# Mutations in a minibinder designed against a DUF1508 domain

The binder covered several strands and adjoining loops of a DUF1508 domain-containing protein from Flavobacteriaceae, a surface mixing hydrophobic, polar and charged side chains. The binder had 63 residues and four helices. All structures and outcomes were computed rather than measured, with each change judged by its predicted interface.

Target sequence: MKAKFQIYKSTKRDNYFFRLIDINAEILLMSEGYTTISACKNGVEAVRKNSKNRLKFDCKTATNGKYYFNLKAANGQIIGTSETYHSEIARDKRIDLVQRFAESADLEDLSN

Starting binder: RIEVSEALAARLSKRLLSPEFYDSDEYDRYERLAEERYGVKPGKGFGNIEAFNARIELMAEDQ

In silico complex, binder last:
Amino acid sequence: MKAKFQIYKSTKRDNYFFRLIDINAEILLMSEGYTTISACKNGVEAVRKNSKNRLKFDCKTATNGKYYFNLKAANGQIIGTSETYHSEIARDKRIDLVQRFAESADLEDLSN
Amino acid sequence: RIEVSEALAARLSKRLLSPEFYDSDEYDRYERLAEERYGVKPGKGFGNIEAFNARIELMAEDQ
């Protein structure tokens, strides 16, 4: 297993979020806030499903000139956002990691 | 705005995404400073890359 989802709860903001990390704890995707644990878990499942379709990865350039990507669900909603990378090659390697490992990644629910 | 090395950015990103830091007063300070200095709106979690990047840059200035 080369990747893992982790769900966290923010008690101060009363929401849940997840991230997908690789074996070195480097962040592959980070989520928006969700109001319920069920919505957050549905977001994880959407990442698993949509990660197999390269067309769901929307490659972008941030205003600081660095490269990143969004992963989209079938309805066009953004379900995950990457960190930024100095090159398109580095970003594309991270897309490949998500495509290879997100569907089977274990879920560690740290919200309790 | 300053140039942030990849290694520093990765370290600060892990801190920024930690639950203890996300709920801290220090995080709120960076969120406020990011809005004041760069005009980026505070949190919908971590999906807004411009807000995320602004916080990383402000944290890097404090290193």

Each candidate was built from, and compared with, the best design so far, called the incumbent. All mutations were in the binder.

## Gly43 to Ser, Glu50 to Asp

Loop residue Gly43 had no stable contact, while Glu50 in helix 4 packed and hydrogen-bonded against target Thr63. With these mutations, predicted binding improved, and both were carried forward. Ser43 remained free, and Asp50 kept the same contacts. The shorter acid may have drawn helix 4 closer, since binder Ile49 now reached target Ala62.

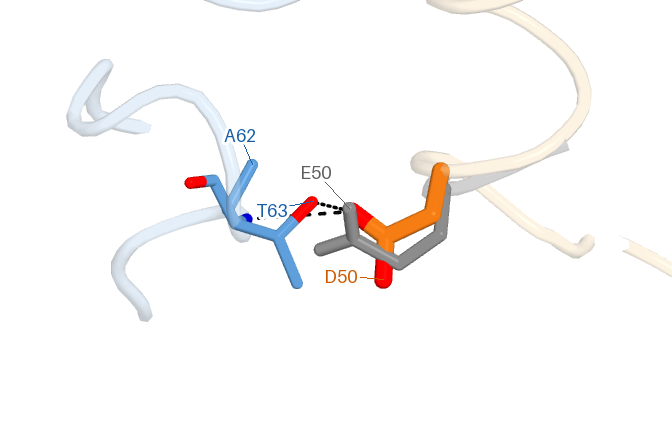
Glu50 to Asp beside target Ala62 and Thr63, with the old side chain gray, the new one orange and target residues blue. Each close-up shows one of several predicted models, with close polar atoms joined by dashes; some don't hold up in repeat predictions, and the text doesn't count them.

## Val4 to Thr, Tyr27 to Gln

The Val4 backbone hydrogen-bonded to target Lys66, and Tyr27 in helix 3 lay against target Arg13. Carrying both mutations, the binder was impaired in predicted binding. Thr4 lost the bond and Gln27 only grazed Arg13, perhaps because an amide offers arginine less surface than a ring.

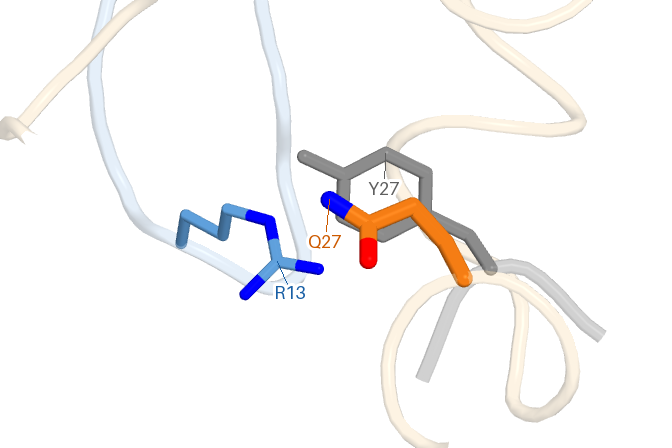
Tyr27 to Gln beside target Arg13.

## Phe46 to Trp, Glu57 to Ser

Loop residue Phe46 packed against target Phe17 and Met30 and paired its backbone with target Ser31. Glu57 in helix 4 brushed target Asn64. The variant was predicted to bind far worse. It could not be placed reliably, so no contacts explained the loss.

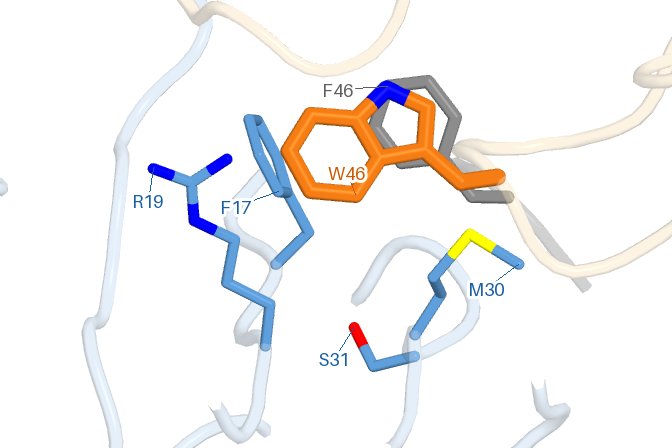
Phe46 to Trp near target Phe17, Arg19, Met30 and Ser31.

## Phe46 to Trp, Phe52 to Trp

Phe46 and Phe52, in helix 4, both rested on target Met30. Engineered into the incumbent, the two tryptophans loosened modelled binding. Both reached Met30, but Trp46 lost target Phe17, and binder Lys44 lost its backbone bond to target Gly33. The larger rings probably crowded the site. Because a pose survived here, Trp46 alone seemed insufficient to explain the preceding result.

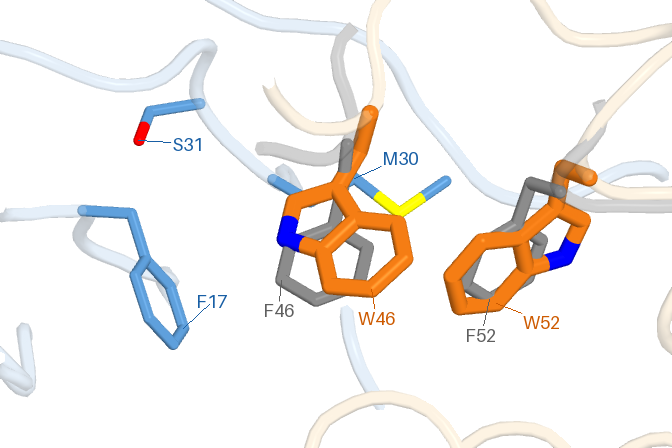
Phe46 to Trp and Phe52 to Trp around target Phe17, Met30 and Ser31.

## Gly47 to Ala, Phe52 to Met, Asn53 to Arg

Gly47 skirted target Ser31, Glu32 and Thr81, Phe52 covered target Met30, and Asn53 lay near target Ala62, Asn64 and Thr84. Expected binding became much worse, with no dependable pose. Losing a flexible glycine, removing a ring or adding a long cation could each have contributed.

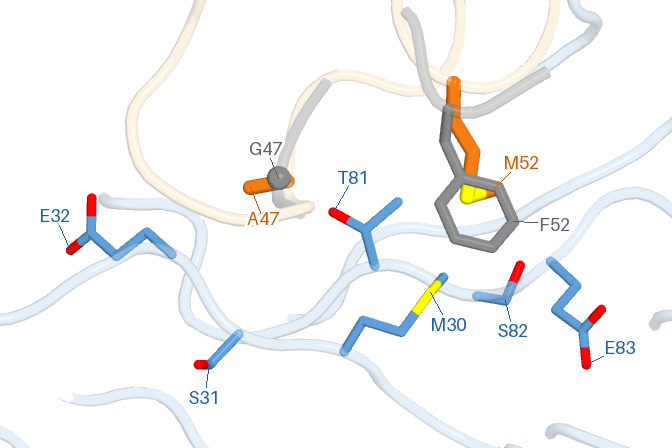
Gly47 to Ala and Phe52 to Met near target Met30 to Glu32 and Thr81 to Glu83.

## Tyr27 to Phe, Asp28 to Glu

Tyr27 packed against target Arg13, and Asp28 formed salt bridges with target Lys12 and Arg13. Relative to the incumbent, the binder was severely impaired in predicted binding, and its placement was uncertain. Both mutations were conservative, suggesting that this basic loop depended on the tyrosine hydroxyl, the acid's exact reach, or both.

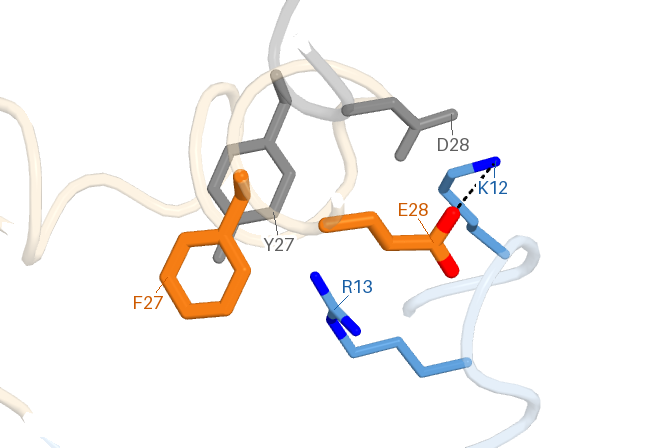
Tyr27 to Phe and Asp28 to Glu beside target Lys12 and Arg13.

## Glu3 to Asp, Ser24 to Asp, Glu31 to Gln

Glu3 and Ser24, both in loops, grazed target Lys66 and Lys12 respectively. Glu31 in helix 3 had formed a salt bridge with target Arg13. This variant was computed to bind far worse and lacked a reliable pose. Neutralizing an arginine partner was one plausible cause.

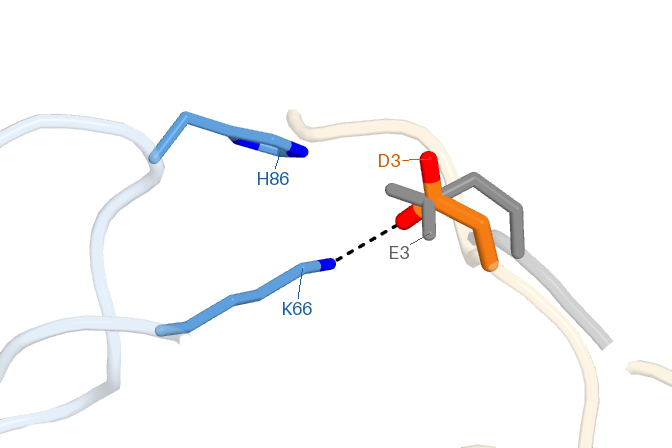
Glu3 to Asp near target Lys66 and His86.

## Glu6 to Leu, Asp25 to Asn, Phe46 to Leu

Glu6 in helix 1 hydrogen-bonded to target His86, Asp25 in helix 3 paired with target Lys12, and Phe46 covered target Phe17 and Met30. The mutations greatly loosened predicted binding, leaving no trustworthy pose. Two acids and a ring had gone together, so their effects could not be separated.

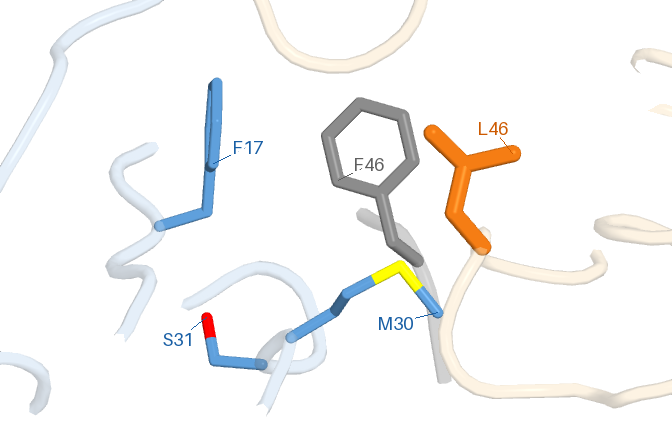
Phe46 to Leu, laid onto the earlier design's pose, with target Phe17, Met30 and Ser31.

## Glu6 to His, Lys44 to Asn, Gly45 to Tyr

Glu6 engaged target His86, Lys44 paired its backbone with target Gly33, and Gly45 lightly touched the neighboring surface. Modelled binding got worse. His6 and Asn44 kept only marginal contacts. Tyr45 settled on target Met30, apparently displacing binder Phe46, which left target Phe17 and Met30 for Ser31, Glu32 and Ile78.

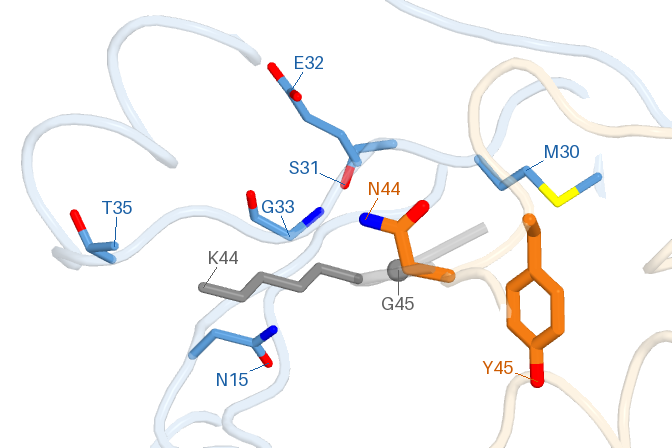
Lys44 to Asn and Gly45 to Tyr near target Asn15, Met30 to Gly33 and Thr35.

## Glu3 to Asp, Ser13 to Arg, Ile49 to Glu

Glu3 grazed target Lys66, and Ser13 in helix 1 hydrogen-bonded to target Glu83. Ile49 packed against target Ala62, Tyr68, Thr81, Glu83 and Thr84. The candidate was essentially unchanged in predicted binding and was not kept. The pose shifted, Asp3 lay free, and Arg13 formed a salt bridge with target Glu83. That gain may have offset reduced packing by Glu49, which lost Thr81 and Glu83.

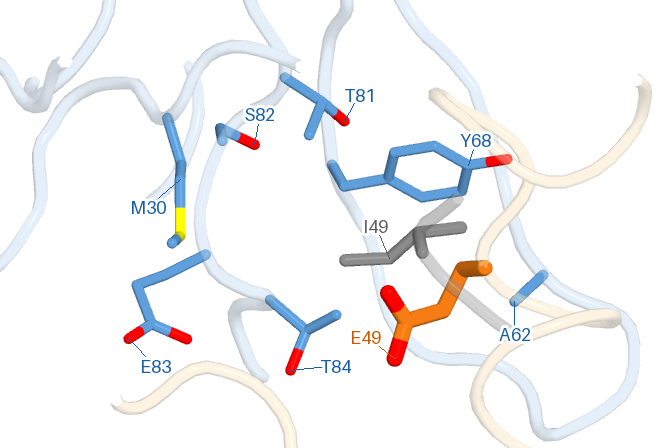
Ile49 to Glu among target residues including Ala62, Tyr68, Thr81 and Thr84.

## Leu17 to Glu, Glu31 to Tyr

Leu17 in helix 1 sat on target Phe17, Ile27 and Met30, while Glu31 paired with target Arg13. The variant was expected to bind far worse, and no pose was convincing. Placing a charge on a hydrophobic patch was probably costly, as removing the acid may also have been.

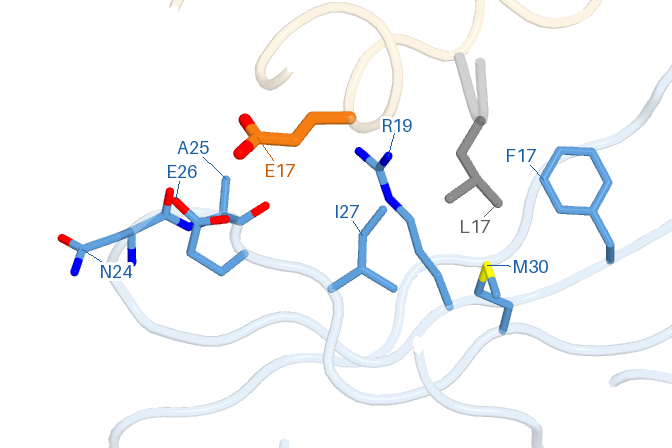
Leu17 to Glu, laid onto the earlier design's pose, near target Phe17, Arg19, Ile27 and Met30.

## Leu17 to Met, Asn53 to Glu

Leu17 occupied that same patch, and Asn53 in helix 4 only skimmed target Ala62, Asn64 and Thr84. Together the mutations tightened predicted binding, and both entered the incumbent. Met17 kept leucine's partners and added target Arg19. Glu53 hydrogen-bonded to Asn64 and Thr84, and binder Glu57 also bonded to Asn64. Greater reach at either position could have accounted for the gain.

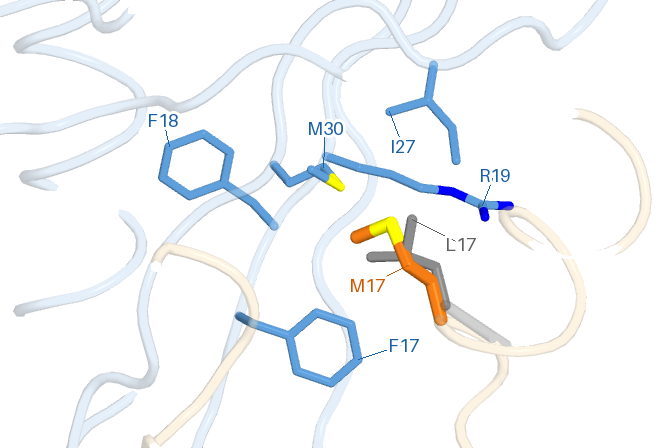
Leu17 to Met near target Phe17, Arg19, Ile27 and Met30.

## Met17 to Leu, Asp50 to Glu, Glu53 to Asn

Met17 spanned the hydrophobic patch, Asp50 held target Thr63, and Glu53 bridged target Asn64 and Thr84. With the starting residues restored, computed binding got worse. Leu17 lost target Phe17 and Arg19, and Asn53 made no hydrogen bonds to the target. Glu50 kept its contacts, pointing tentatively to positions 17 and 53.

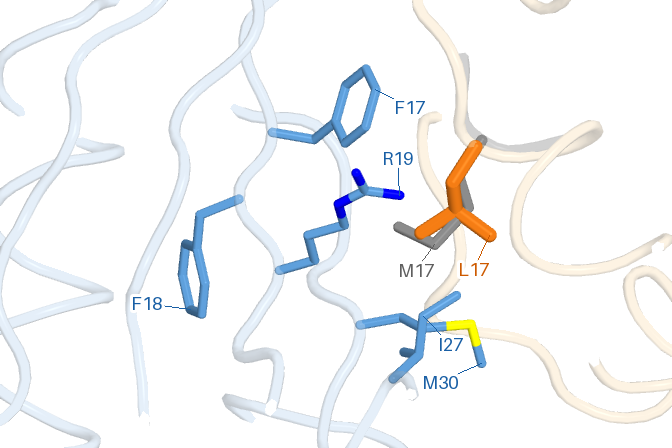
Met17 to Leu near target Phe17, Arg19, Ile27 and Met30.

## Gly45 to Leu, Phe46 to Val

Gly45 lay lightly against the target, beside Phe46 on target Phe17 and Met30. Carrying these mutations, the binder was greatly impaired in predicted binding. Leu45 took over Met30, while Val46 moved to target Ser31, Glu32 and Ile78 without the backbone bond to Ser31. As with Tyr45, bulk at position 45 seemed to push the loop out of register.

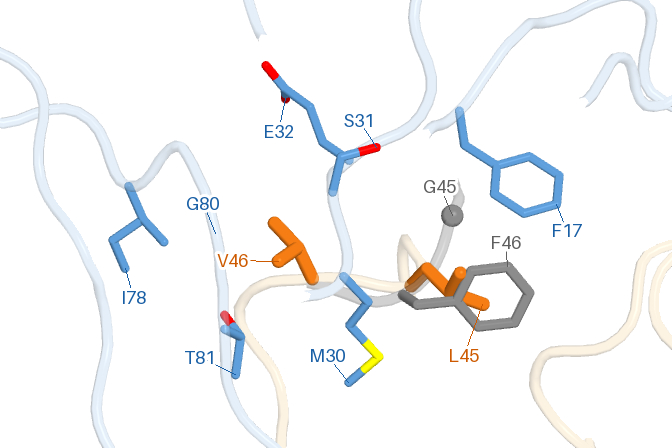
Gly45 to Leu and Phe46 to Val near target Phe17, Met30, Ser31, Glu32 and Ile78.

## Lys14 to Trp, Met17 to Trp

Lys14 in helix 1 touched target Ala25 and formed a salt bridge with target Glu26, while Met17 covered the hydrophobic patch. The variant was modelled to bind far worse. Trp14 found target Arg19, Ile21, Ala25 and Ile27, but Trp17 lost Phe17 and Arg19. Binder Lys44 and Phe46 also lost their backbone pairing, suggesting that the bulky rings had levered the binder out of position.

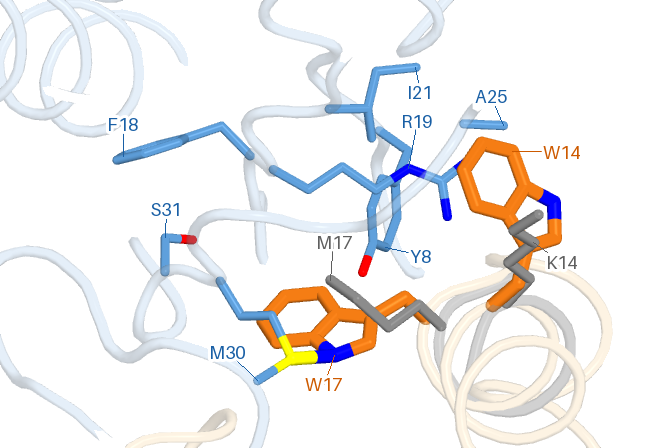
Lys14 to Trp and Met17 to Trp near target residues including Tyr8, Arg19, Ile21, Ala25 and Met30.

## Lys14 to Glu, Phe52 to Tyr, Arg55 to Met

Lys14 paired with target Glu26, Phe52 rested on target Met30, and Arg55 in helix 4 had no lasting contact. The mutations tightened predicted binding, and all three were kept. Glu14 and Met55 made no stable contact, and binder Glu6 lost its side-chain contacts with target His86. Tyr52 retained Met30 and added a hydrogen bond to target Glu83, while binder Ser43 bonded to target Glu32. These bonds may have outweighed the losses, although no mutation was tested alone.

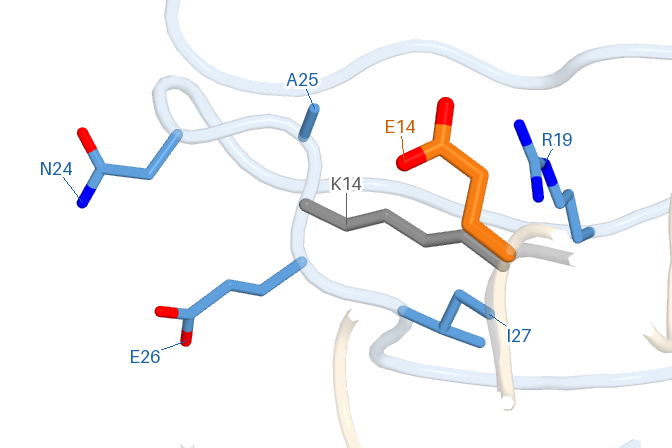
Lys14 to Glu near target Arg19 and Asn24 to Ile27.

## The resulting design and the target's preferences

That candidate was the overall best, with a confidently modelled interface and predicted binding far better than at the start. It carried Glu14, Met17, Ser43, Asp50, Tyr52, Glu53 and Met55.

Final binder: RIEVSEALAARLSERLMSPEFYDSDEYDRYERLAEERYGVKPSKGFGNIDAYEAMIELMAEDQ

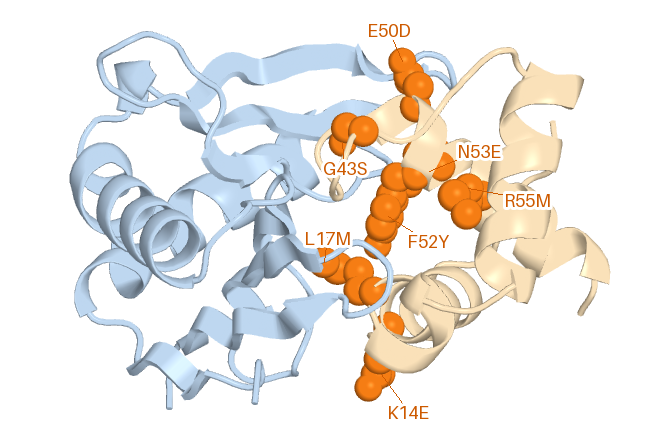
The whole final complex, with the target pale blue, the binder pale orange and side chains that differ from the start as orange spheres.

The predictions favored moderately sized hydrophobic residues around target Phe17, Ile27 and Met30: methionine at binder position 17, phenylalanine at 46 and tyrosine at 52, whose hydroxyl could reach target Glu83. They also favored glycines at 45 and 47, in a loop that paired its backbone with target Ser31 and Gly33.

At the target's Lys12 and Arg13 loop, the preferred designs kept binder Tyr22, Tyr27 and the acids at 23, 25, 28 and 31. Along helix 4, Ile49 packed against target Tyr68, while Asp50 and Glu53 supplied hydrogen bonds to target Thr63, Asn64 and Thr84. The salt bridge to target Glu26 appeared dispensable.

Because mutations came in groups, these preferences remained inferences. The predictions argued against tryptophan around the hydrophobic patch, charge at position 17, bulk at 45, replacement of Phe46, and even conservative changes opposite the basic loop.